# Fitting a helical minibinder to an LTXXQ domain protein

A surface that mixes positive charges with nonpolar patches poses a double problem: a binder must cover the exposed carbon while leaving each charge with water or a suitable partner. This site on an LTXXQ domain protein from Pseudomonas presented such a mixture, with arginines and lysines set among methionines and leucines on a largely helical frame.

Target sequence: MRKILTAALLTLTLPTLAMAMPENGMRHGGEHAGGHHSRMLEHLDLSKEQHREIRKLMGEQMKSRHEITQRYLEKLPAAERKAMQDELKAARDKQHSAIRALLKPEQQKAFDEQLKKMQERHAERKAFKAWQAEQASKAE

The starting minibinder had 68 residues and two helices: GFSVEEFMAAMDRMERSLAALRRELRRARRLRRRNPGLADRIRKIENEIQVLQIMPPLLKQQYLEENQ

Structure prediction before any mutation:
């Protein structure tokens, strides 16, 4: 049960499997019909309410992971934490470039737009939180 | 950084967009027999779906890394 739920979560976060299968599953002898909408959940036949509750539990686990990770990372000097963040960003940028190189030209344009949206929302949220923290400090 | 609520909302938006594109694609493919001009629209939808499917794992990776 736990490994099925874990696999379905990973499958939900990788919708390529769900997208690749809907067109095939309806006409290929049935082994892939609808069974690839979400591999993690295909064996459970969950209700809409159960899906909502599982997503809530997954969110709670992500919060716990963050808290635990932060507690251990706080034991590092700030320079080491910054070095780690710089390396992670560099690896992420390299991955994005490698992915982009596999795409067709019209797909590259769409990929660049999606990356830009993702980065803009992230930057806007960070700036808003920084502004919000500054306002709370002034209210003291 | 990023709250789990913000991450989950972004994932939900991507899932809804993907579902909508899949519905539009199925409809366009059914209508193509009587509407040959839909070929370009179908190709554009297929490309958008292919790109959008790559984004959720990248978004998850970014949010997990930003919380370290």
């Amino acid at each position: 049960m736990r490994k099925i739920l874990t696999a379905a979560l990973l499958t939900l976060t990788l919708p390529t499997l769900a997208m690749a299968m809907p067109e095939n599953g309806m006409r290929h002898g049935g082994e892939h019909a609808g069974g690839h909408h979400s591999r993690m959940l295909e064996h459970l036949d969950l209700s809409k309410e159960q899906h909502r509750e599982i997503r809530k539990l997954m969110g709670e686990q992500m919060k716990s992971r963050h808290e635990i990770t932060q507690r251990y990372l706080e034991k590092l000097p700030a320079a080491e934490r910054k070095a780690m963040q710089d390396e992670l960003k560099a690896a992420r940028d390299k991955q994005h470039s490698a992915i982009r190189a596999l795409l067709k030209p019209e797909q590259q344009k769409a990929f660049d737009e999606q990356l830009k949206k993702m980065q803009e929302r992230h930057a806007e949220r960070k700036a808003f939180k920084a502004w919000q923290a500054e306002q709370a400090s002034k209210a003291e | 950084g990023f709250s789990v609520e913000e991450f989950m909302a972004a994932m939900d938006r991507m899932e809804r967009s993907l579902a909508a594109l899949r519905r539009e694609l199925r409809r366009a493919r059914r209508l193509r027999r009587r509407n040959p001009g839909l070929a370009d629209r179908i190709r554009k939808i297929e490309n958008e779906i292919q790109v959008l499917q790559i984004m959720p794992p990248l978004l998850k990776q970014q949010y997990l890394e930003e919380n370290q």

All structures were modeled, and every effect on binding is a computed estimate that has not been checked by experiment. Each variant was made from, and compared with, the best design up to that point, called the parent sequence.

## 1. Positions 7 and 15

Two mutations were made in helix 1: phenylalanine 7 to tryptophan and glutamate 15 to isoleucine. Phe7 had rested on target Met62, while Glu15 had grazed target Arg55.

The calculation disfavored the pair, and it was discarded. The variant could not be placed reliably on the target, so its contacts offered no explanation.

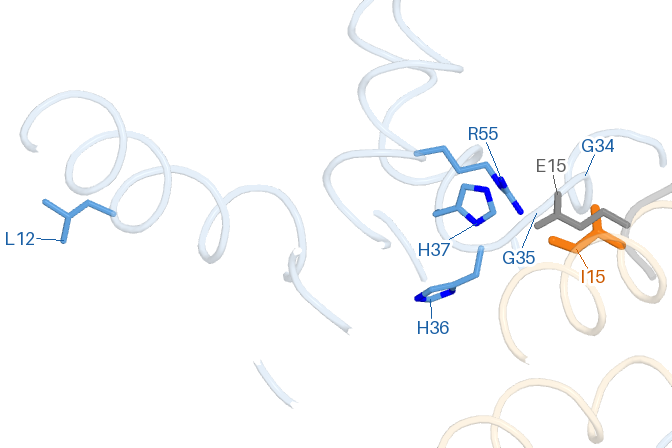
Glutamate 15 to isoleucine near target His36 and Arg55, with the old side chain gray, the new one orange and target residues blue. These views use one predicted model apiece and draw its polar contacts as dashes; some don't hold up in repeat predictions, and the text doesn't count them.

## 2. Position 8

The mutation of methionine 8 to phenylalanine altered a helix 1 residue that had lain against target Arg55.

Predicted affinity increased greatly, and this variant became the parent sequence. Phe8 kept the Arg55 contact and reached target Gly59 as the binder shifted, while binder Phe2 moved from target His122 to His66. Glycine leaves a shallow hollow on a helix, which the flat, rigid ring probably covered better than methionine had.

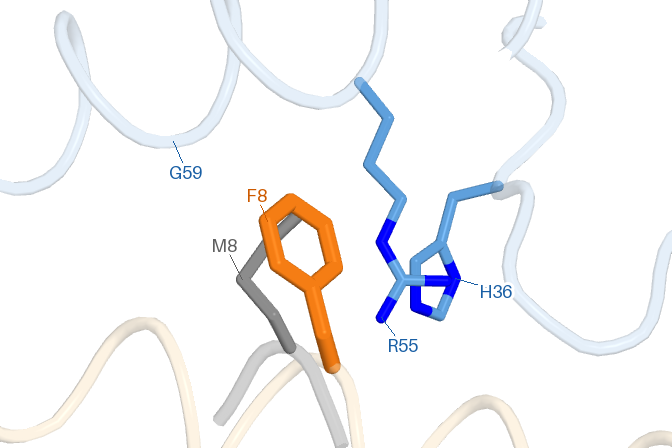
Methionine 8 to phenylalanine, beside target His36, Arg55 and Gly59.

## 3. Position 57

In helix 2, proline 57 was changed to glutamine. The proline had only brushed target Thr13.

The mutation was predicted to be tolerated but was not adopted. Gln57 found no lasting partner, and the repositioned binder lost the contact between its Ile54 and target Phe111. Proline was apparently not essential here.

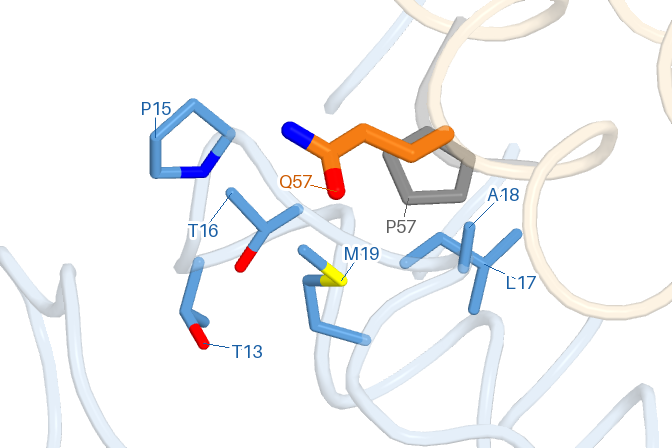
Proline 57 to glutamine, near target Thr13 and Leu17.

## 4. Position 54

Isoleucine 54, a helix 2 residue in contact with target Phe111, was mutated to threonine.

This variant was a poorer predicted binder, so Ile54 stayed. Thr54 met target Ile99 instead, and binder Gln61 lost its hydrogen bond to target Gln95. A smaller side chain bearing a hydroxyl probably suited these nonpolar surroundings less well.

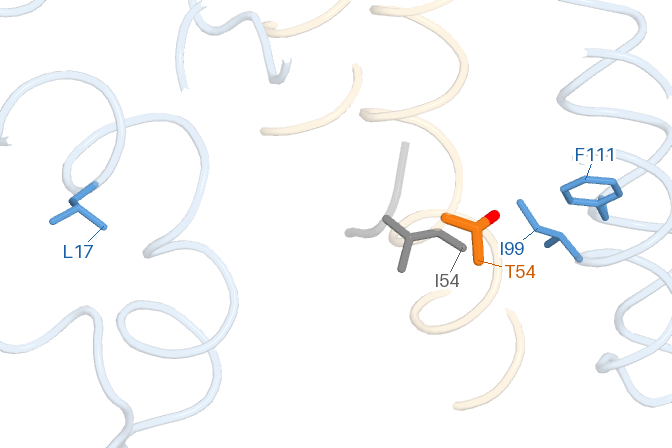
Isoleucine 54 to threonine, among target Leu17, Ile99 and Phe111.

## 5. Positions 8 and 15

This variant combined phenylalanine 8 to tyrosine with glutamate 15 to arginine. Phe8 had covered target Arg55 and Gly59, and Glu15 had lightly touched target Gly35 and His36.

Predicted affinity decreased sharply, and neither mutation was kept. Tyr8 retained Arg55 but lost Gly59, Arg15 made no stable contact, and binder Arg13 approached the like-charged target Arg125. The added hydroxyl may have fitted poorly, or the extra positive charge may have been repelled; the two effects could not be separated.

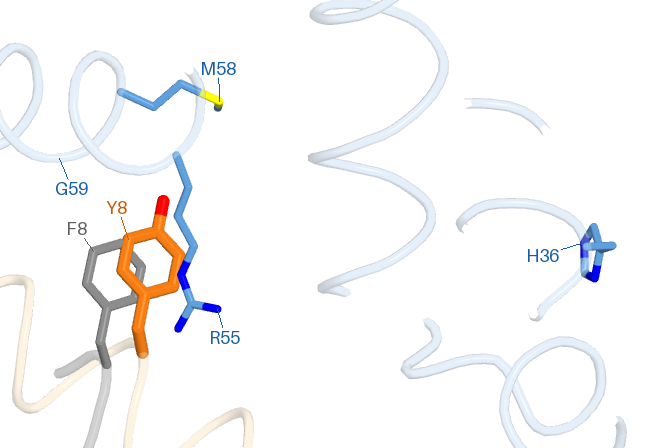
Phenylalanine 8 to tyrosine, with target Arg55, Met58 and Gly59.

## 6. Position 22

Arginine 22 in helix 1, which had no consistent contact with the target, was changed to isoleucine.

Predicted affinity was essentially unchanged, and the parent sequence stood. Ile22 settled against target Met21, and binder Leu18 reached target Leu17. Additional nonpolar contact was evidently no guarantee of a gain.

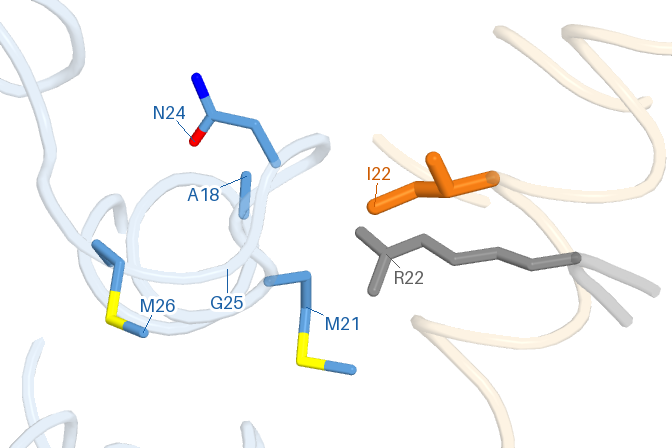
Arginine 22 to isoleucine, near target Ala18, Met21 and Met26.

## 7. Position 8

The mutation of phenylalanine 8 to glutamate put a carboxylate where the ring had lain over target Arg55 and Gly59.

The calculation strongly disfavored it, and Phe8 remained. Glu8 scarcely reached Arg55, and binder Asp12 lost its salt bridge to that arginine. Despite the nearby positive charge, this position seemed to need a broad nonpolar face.

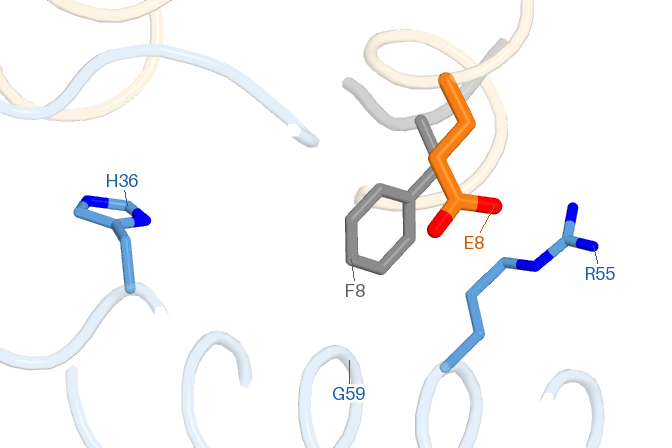
Phenylalanine 8 to glutamate, beside target His36, Arg55 and Gly59.

## 8. Position 54

Changing isoleucine 54 to leucine moved the branch point of the side chain that had met target Phe111.

The exchange was predicted to be neutral and was not carried forward. Leu54 made only glancing contacts with target Leu17, Ile99 and Leu103. Set beside the threonine result, this suggested that nonpolar bulk mattered more than the particular contact with Phe111.

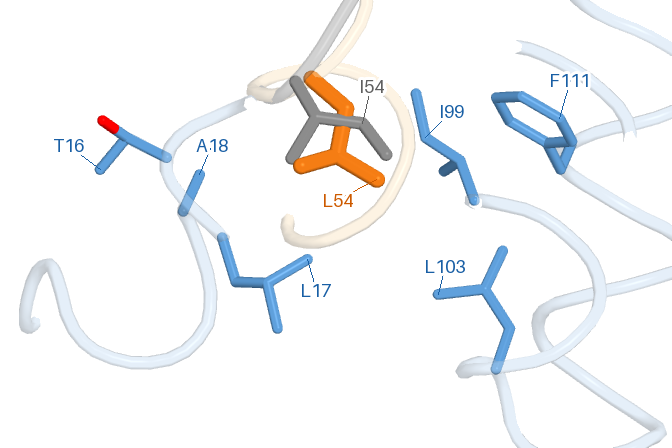
Isoleucine 54 to leucine, among target Leu17, Ile99, Leu103 and Phe111.

## 9. Positions 1 and 55

Glycine 1 to aspartate was paired with methionine 55 to threonine. The terminal glycine had no regular partner, whereas Met55 in helix 2 had spanned target Phe111, Gln114 and Met118.

The combination was predicted to be damaging and was dropped. Asp1 only skimmed target Arg125 and Lys129, while Thr55 lost Phe111 and hardly reached Gln114 or Met118. Shortening the methionine was a plausible cause, although that mutation was not tested alone.

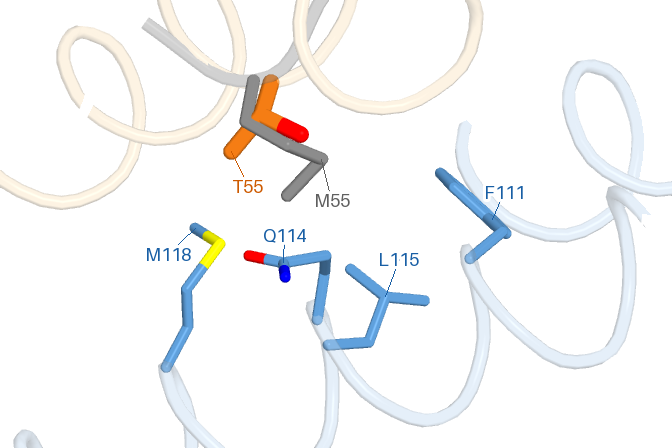
Methionine 55 to threonine, facing target Phe111, Gln114, Leu115 and Met118.

## 10. Positions 13 and 18

Helix 1 received arginine 13 to glutamine and leucine 18 to tyrosine. Arg13 had sat near the positive charge of target Arg121, and Leu18 had made no persistent contact.

Predicted affinity decreased, leaving the parent sequence in place. Gln13 removed the like-charge pairing, and Tyr18 lay against target Ile4 in a shifted pose. Both changes looked reasonable, so the contacts did not explain the loss.

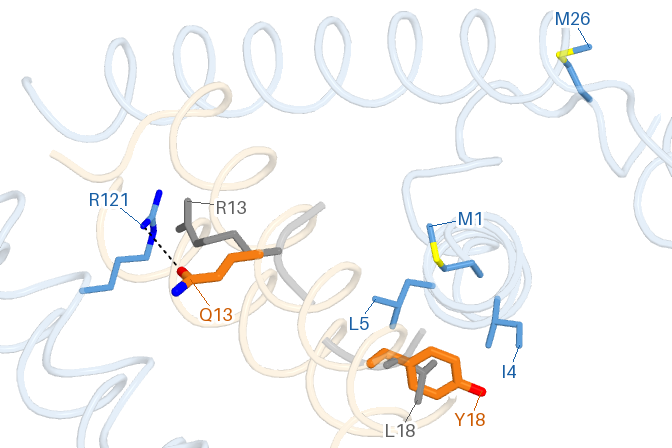
Leucine 18 to tyrosine and arginine 13 to glutamine, with target Ile4, Leu5 and Arg121.

## 11. Position 57

Proline 57, still in marginal contact with target Thr13, was mutated to serine.

The calculation favored neither sequence, and proline was retained. Ser57 just reached target Leu17. As with glutamine, binder Ile54 left target Phe111 without a net penalty, again suggesting some freedom in this region.

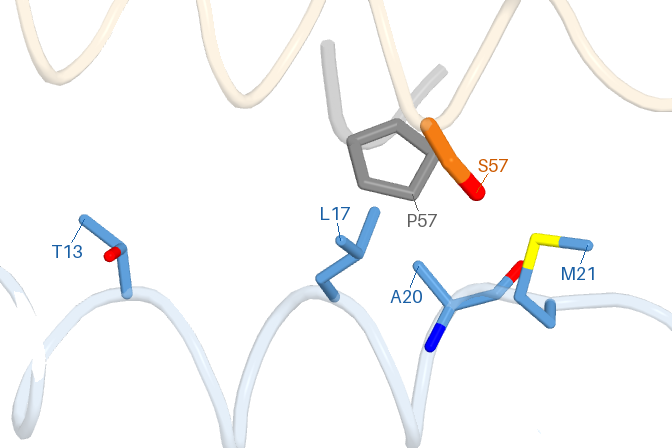
Proline 57 to serine, near target Thr13, Leu17, Ala20 and Met21.

## 12. Position 13

The mutation of arginine 13 to aspartate reversed the charge that had faced target Arg121.

The variant was a comparable predicted binder and was not adopted. Asp13 formed a salt bridge with Arg121, but the attraction may have been offset by the cost of stripping water from both charges, or by the accompanying shift of the binder.

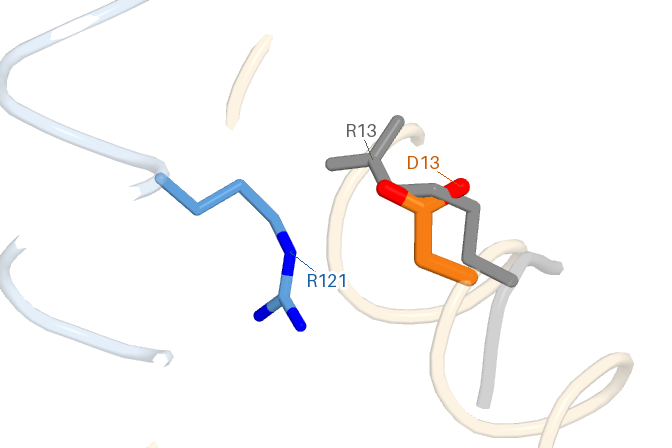
Arginine 13 to aspartate, opposite target Arg121.

## 13. Positions 65 and 66

Near the end of helix 2, glutamate 65 to arginine was combined with glutamate 66 to arginine. Glu65 had formed a salt bridge with target Arg92, and Glu66 had leaned on target His122.

The pair was predicted to be severely damaging, and both glutamates stayed. No dependable binding arrangement emerged. Repulsion from the basic target surface was the likely reason, though each mutation's share was unknown.

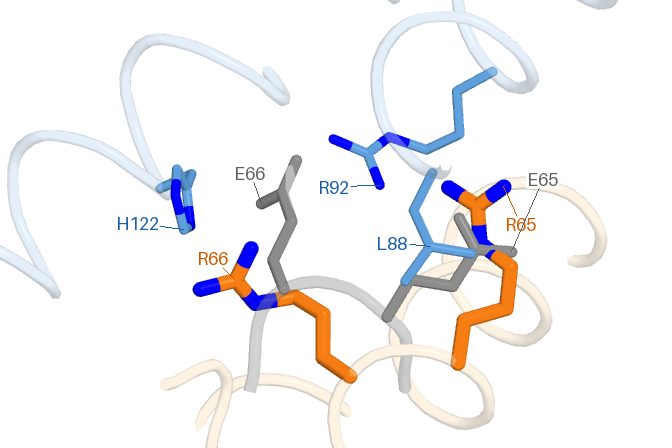
Glutamates 65 and 66 to arginine, laid onto the parent's pose beside target Leu88, Arg92 and His122.

## 14. Positions 53 and 60

Glutamine 53 to leucine and lysine 60 to phenylalanine were introduced in helix 2. Gln53 had grazed target Met21, and Lys60 had lacked a stable partner.

The calculation favored this variant, which became the parent sequence. Phe60 nestled against target Leu9, Thr13 and Met62, whereas Leu53 only brushed target Ile4 and Leu5. In the adjusted pose, binder Phe8 exchanged target Gly59 for Met62, and binder Glu5 formed a salt bridge with target Lys63. The pair probably helped by covering more nonpolar surface and removing a positive charge.

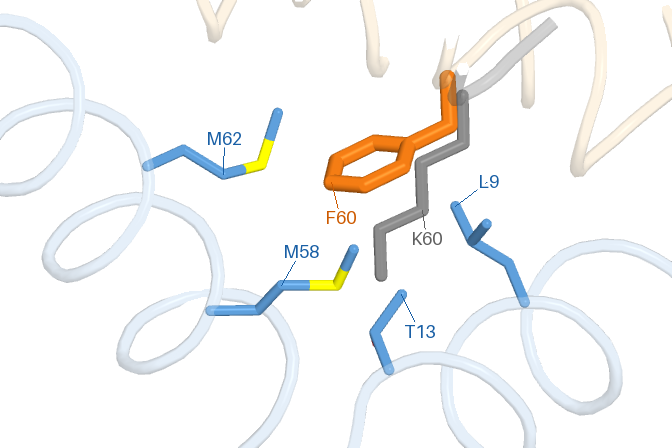
Lysine 60 to phenylalanine, among target Leu9, Thr13, Met58 and Met62.

## 15. Position 53

Reverting leucine 53 to glutamine replaced the side chain that had lightly touched target Ile4 and Leu5, while leaving Phe60 in place.

Predicted affinity held about level, so the parent sequence kept Leu53. Gln53 had no lasting contact, and binder Gln50 regained a hydrogen bond to target Gln107. Because the preceding gain survived the reversion, Phe60 appeared to be its main source.

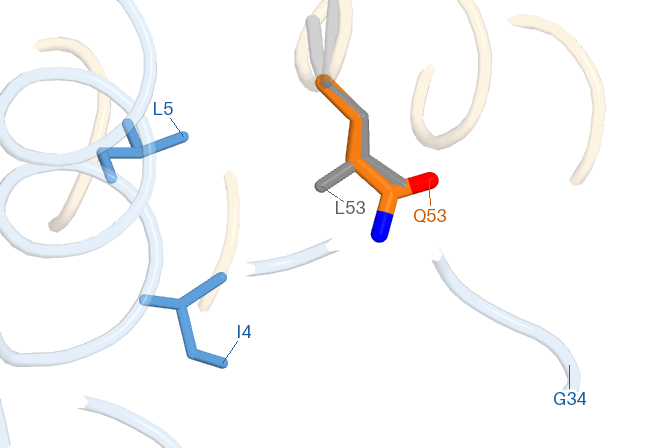
Leucine 53 to glutamine, near target Ile4, Leu5 and Gly34.

## 16. Position 2

Phenylalanine 2, in the binder's N-terminal loop and now resting on target Arg125, was changed to methionine.

The mutation was predicted to be tolerated, without a gain, and was not kept. Met2 lay against the same arginine, which binder Glu6 also contacted. An aromatic ring seemed unnecessary here.

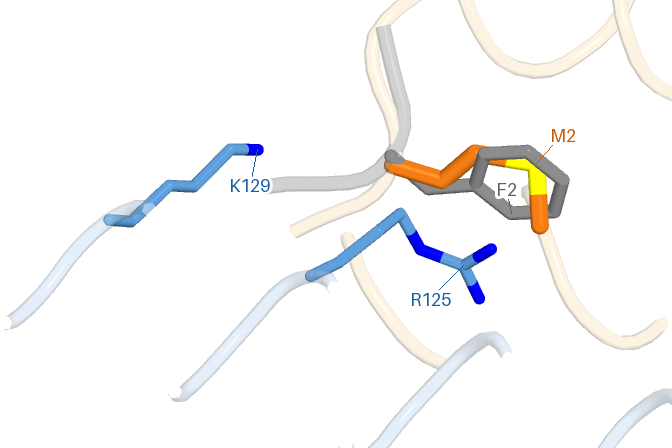
Phenylalanine 2 to methionine, beside target Arg125 and Lys129.

## 17. Positions 2 and 57

This variant joined phenylalanine 2 to methionine with proline 57 to glutamine. In the parent sequence, Phe2 had contacted target Arg125, and Pro57 had come to rest on target Leu12.

Predicted affinity changed little, and the parent sequence was retained. Met2 preserved the Arg125 contact, Gln57 skimmed target Leu10, and binder Phe60 lost target Leu9. Both mutated positions appeared permissive, as they had separately.

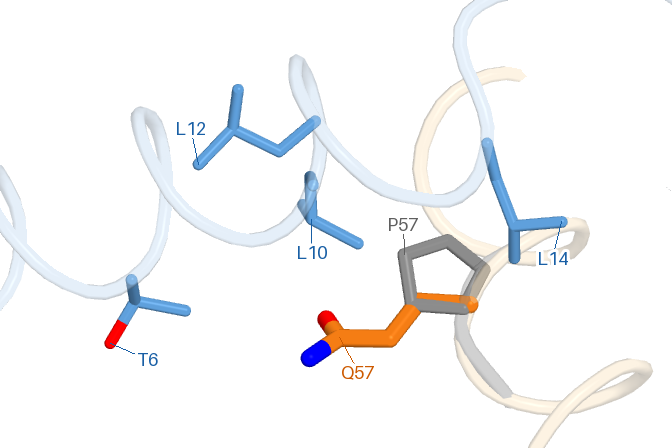
Proline 57 to glutamine, near target Leu10, Leu12 and Leu14.

## The resulting design

The best design came from variant 14 and was a far better predicted binder than the start, with a confidently modeled interface. It carried methionine 8 to phenylalanine, glutamine 53 to leucine and lysine 60 to phenylalanine.

Final sequence: GFSVEEFFAAMDRMERSLAALRRELRRARRLRRRNPGLADRIRKIENEIQVLLIMPPLLFQQYLEENQ

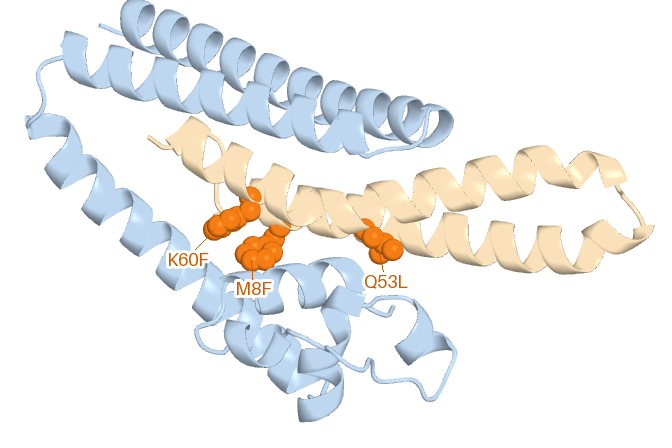
The final complex, with the target pale blue, the binder pale orange and the side chains that differ from the start as orange spheres.

## What the predictions favored

Above all, the predictions favored phenylalanine at binder positions 8 and 60. In the final model, Phe8 covered target Arg55, Met58 and Met62, and Phe60 covered target Leu9, Thr13 and Met62. Binder Val4 and Phe7 converged on the same Met62. A second nonpolar cluster, binder Val51, Ile54, Met55 and Leu58, surrounded target Phe111. Isoleucine or leucine served at position 54, and a long side chain was probably preferable at 55.

Acidic binder residues bordered these clusters: Glu5 paired with target Lys63, Asp12 with Lys3 and Arg55, Glu65 with Arg92, and Glu66 with Arg125. Binder Glu15 hydrogen-bonded to the target backbone from Ile4 to Thr6. Positions 2, 22, 53 and 57 tolerated the alternatives tried, and an added salt bridge at 13 brought no predicted benefit.

The calculations argued against glutamate at position 8, threonine at 54, and arginines at 65 and 66 together. Tryptophan at 7, tyrosine at 8 or 18, threonine at 55 and replacement of Glu15 were suspect, but appeared only in double mutants. Overall, the predictions favored a binder that covered the target's nonpolar patches with large hydrophobic side chains and kept carboxylates beside its basic residues.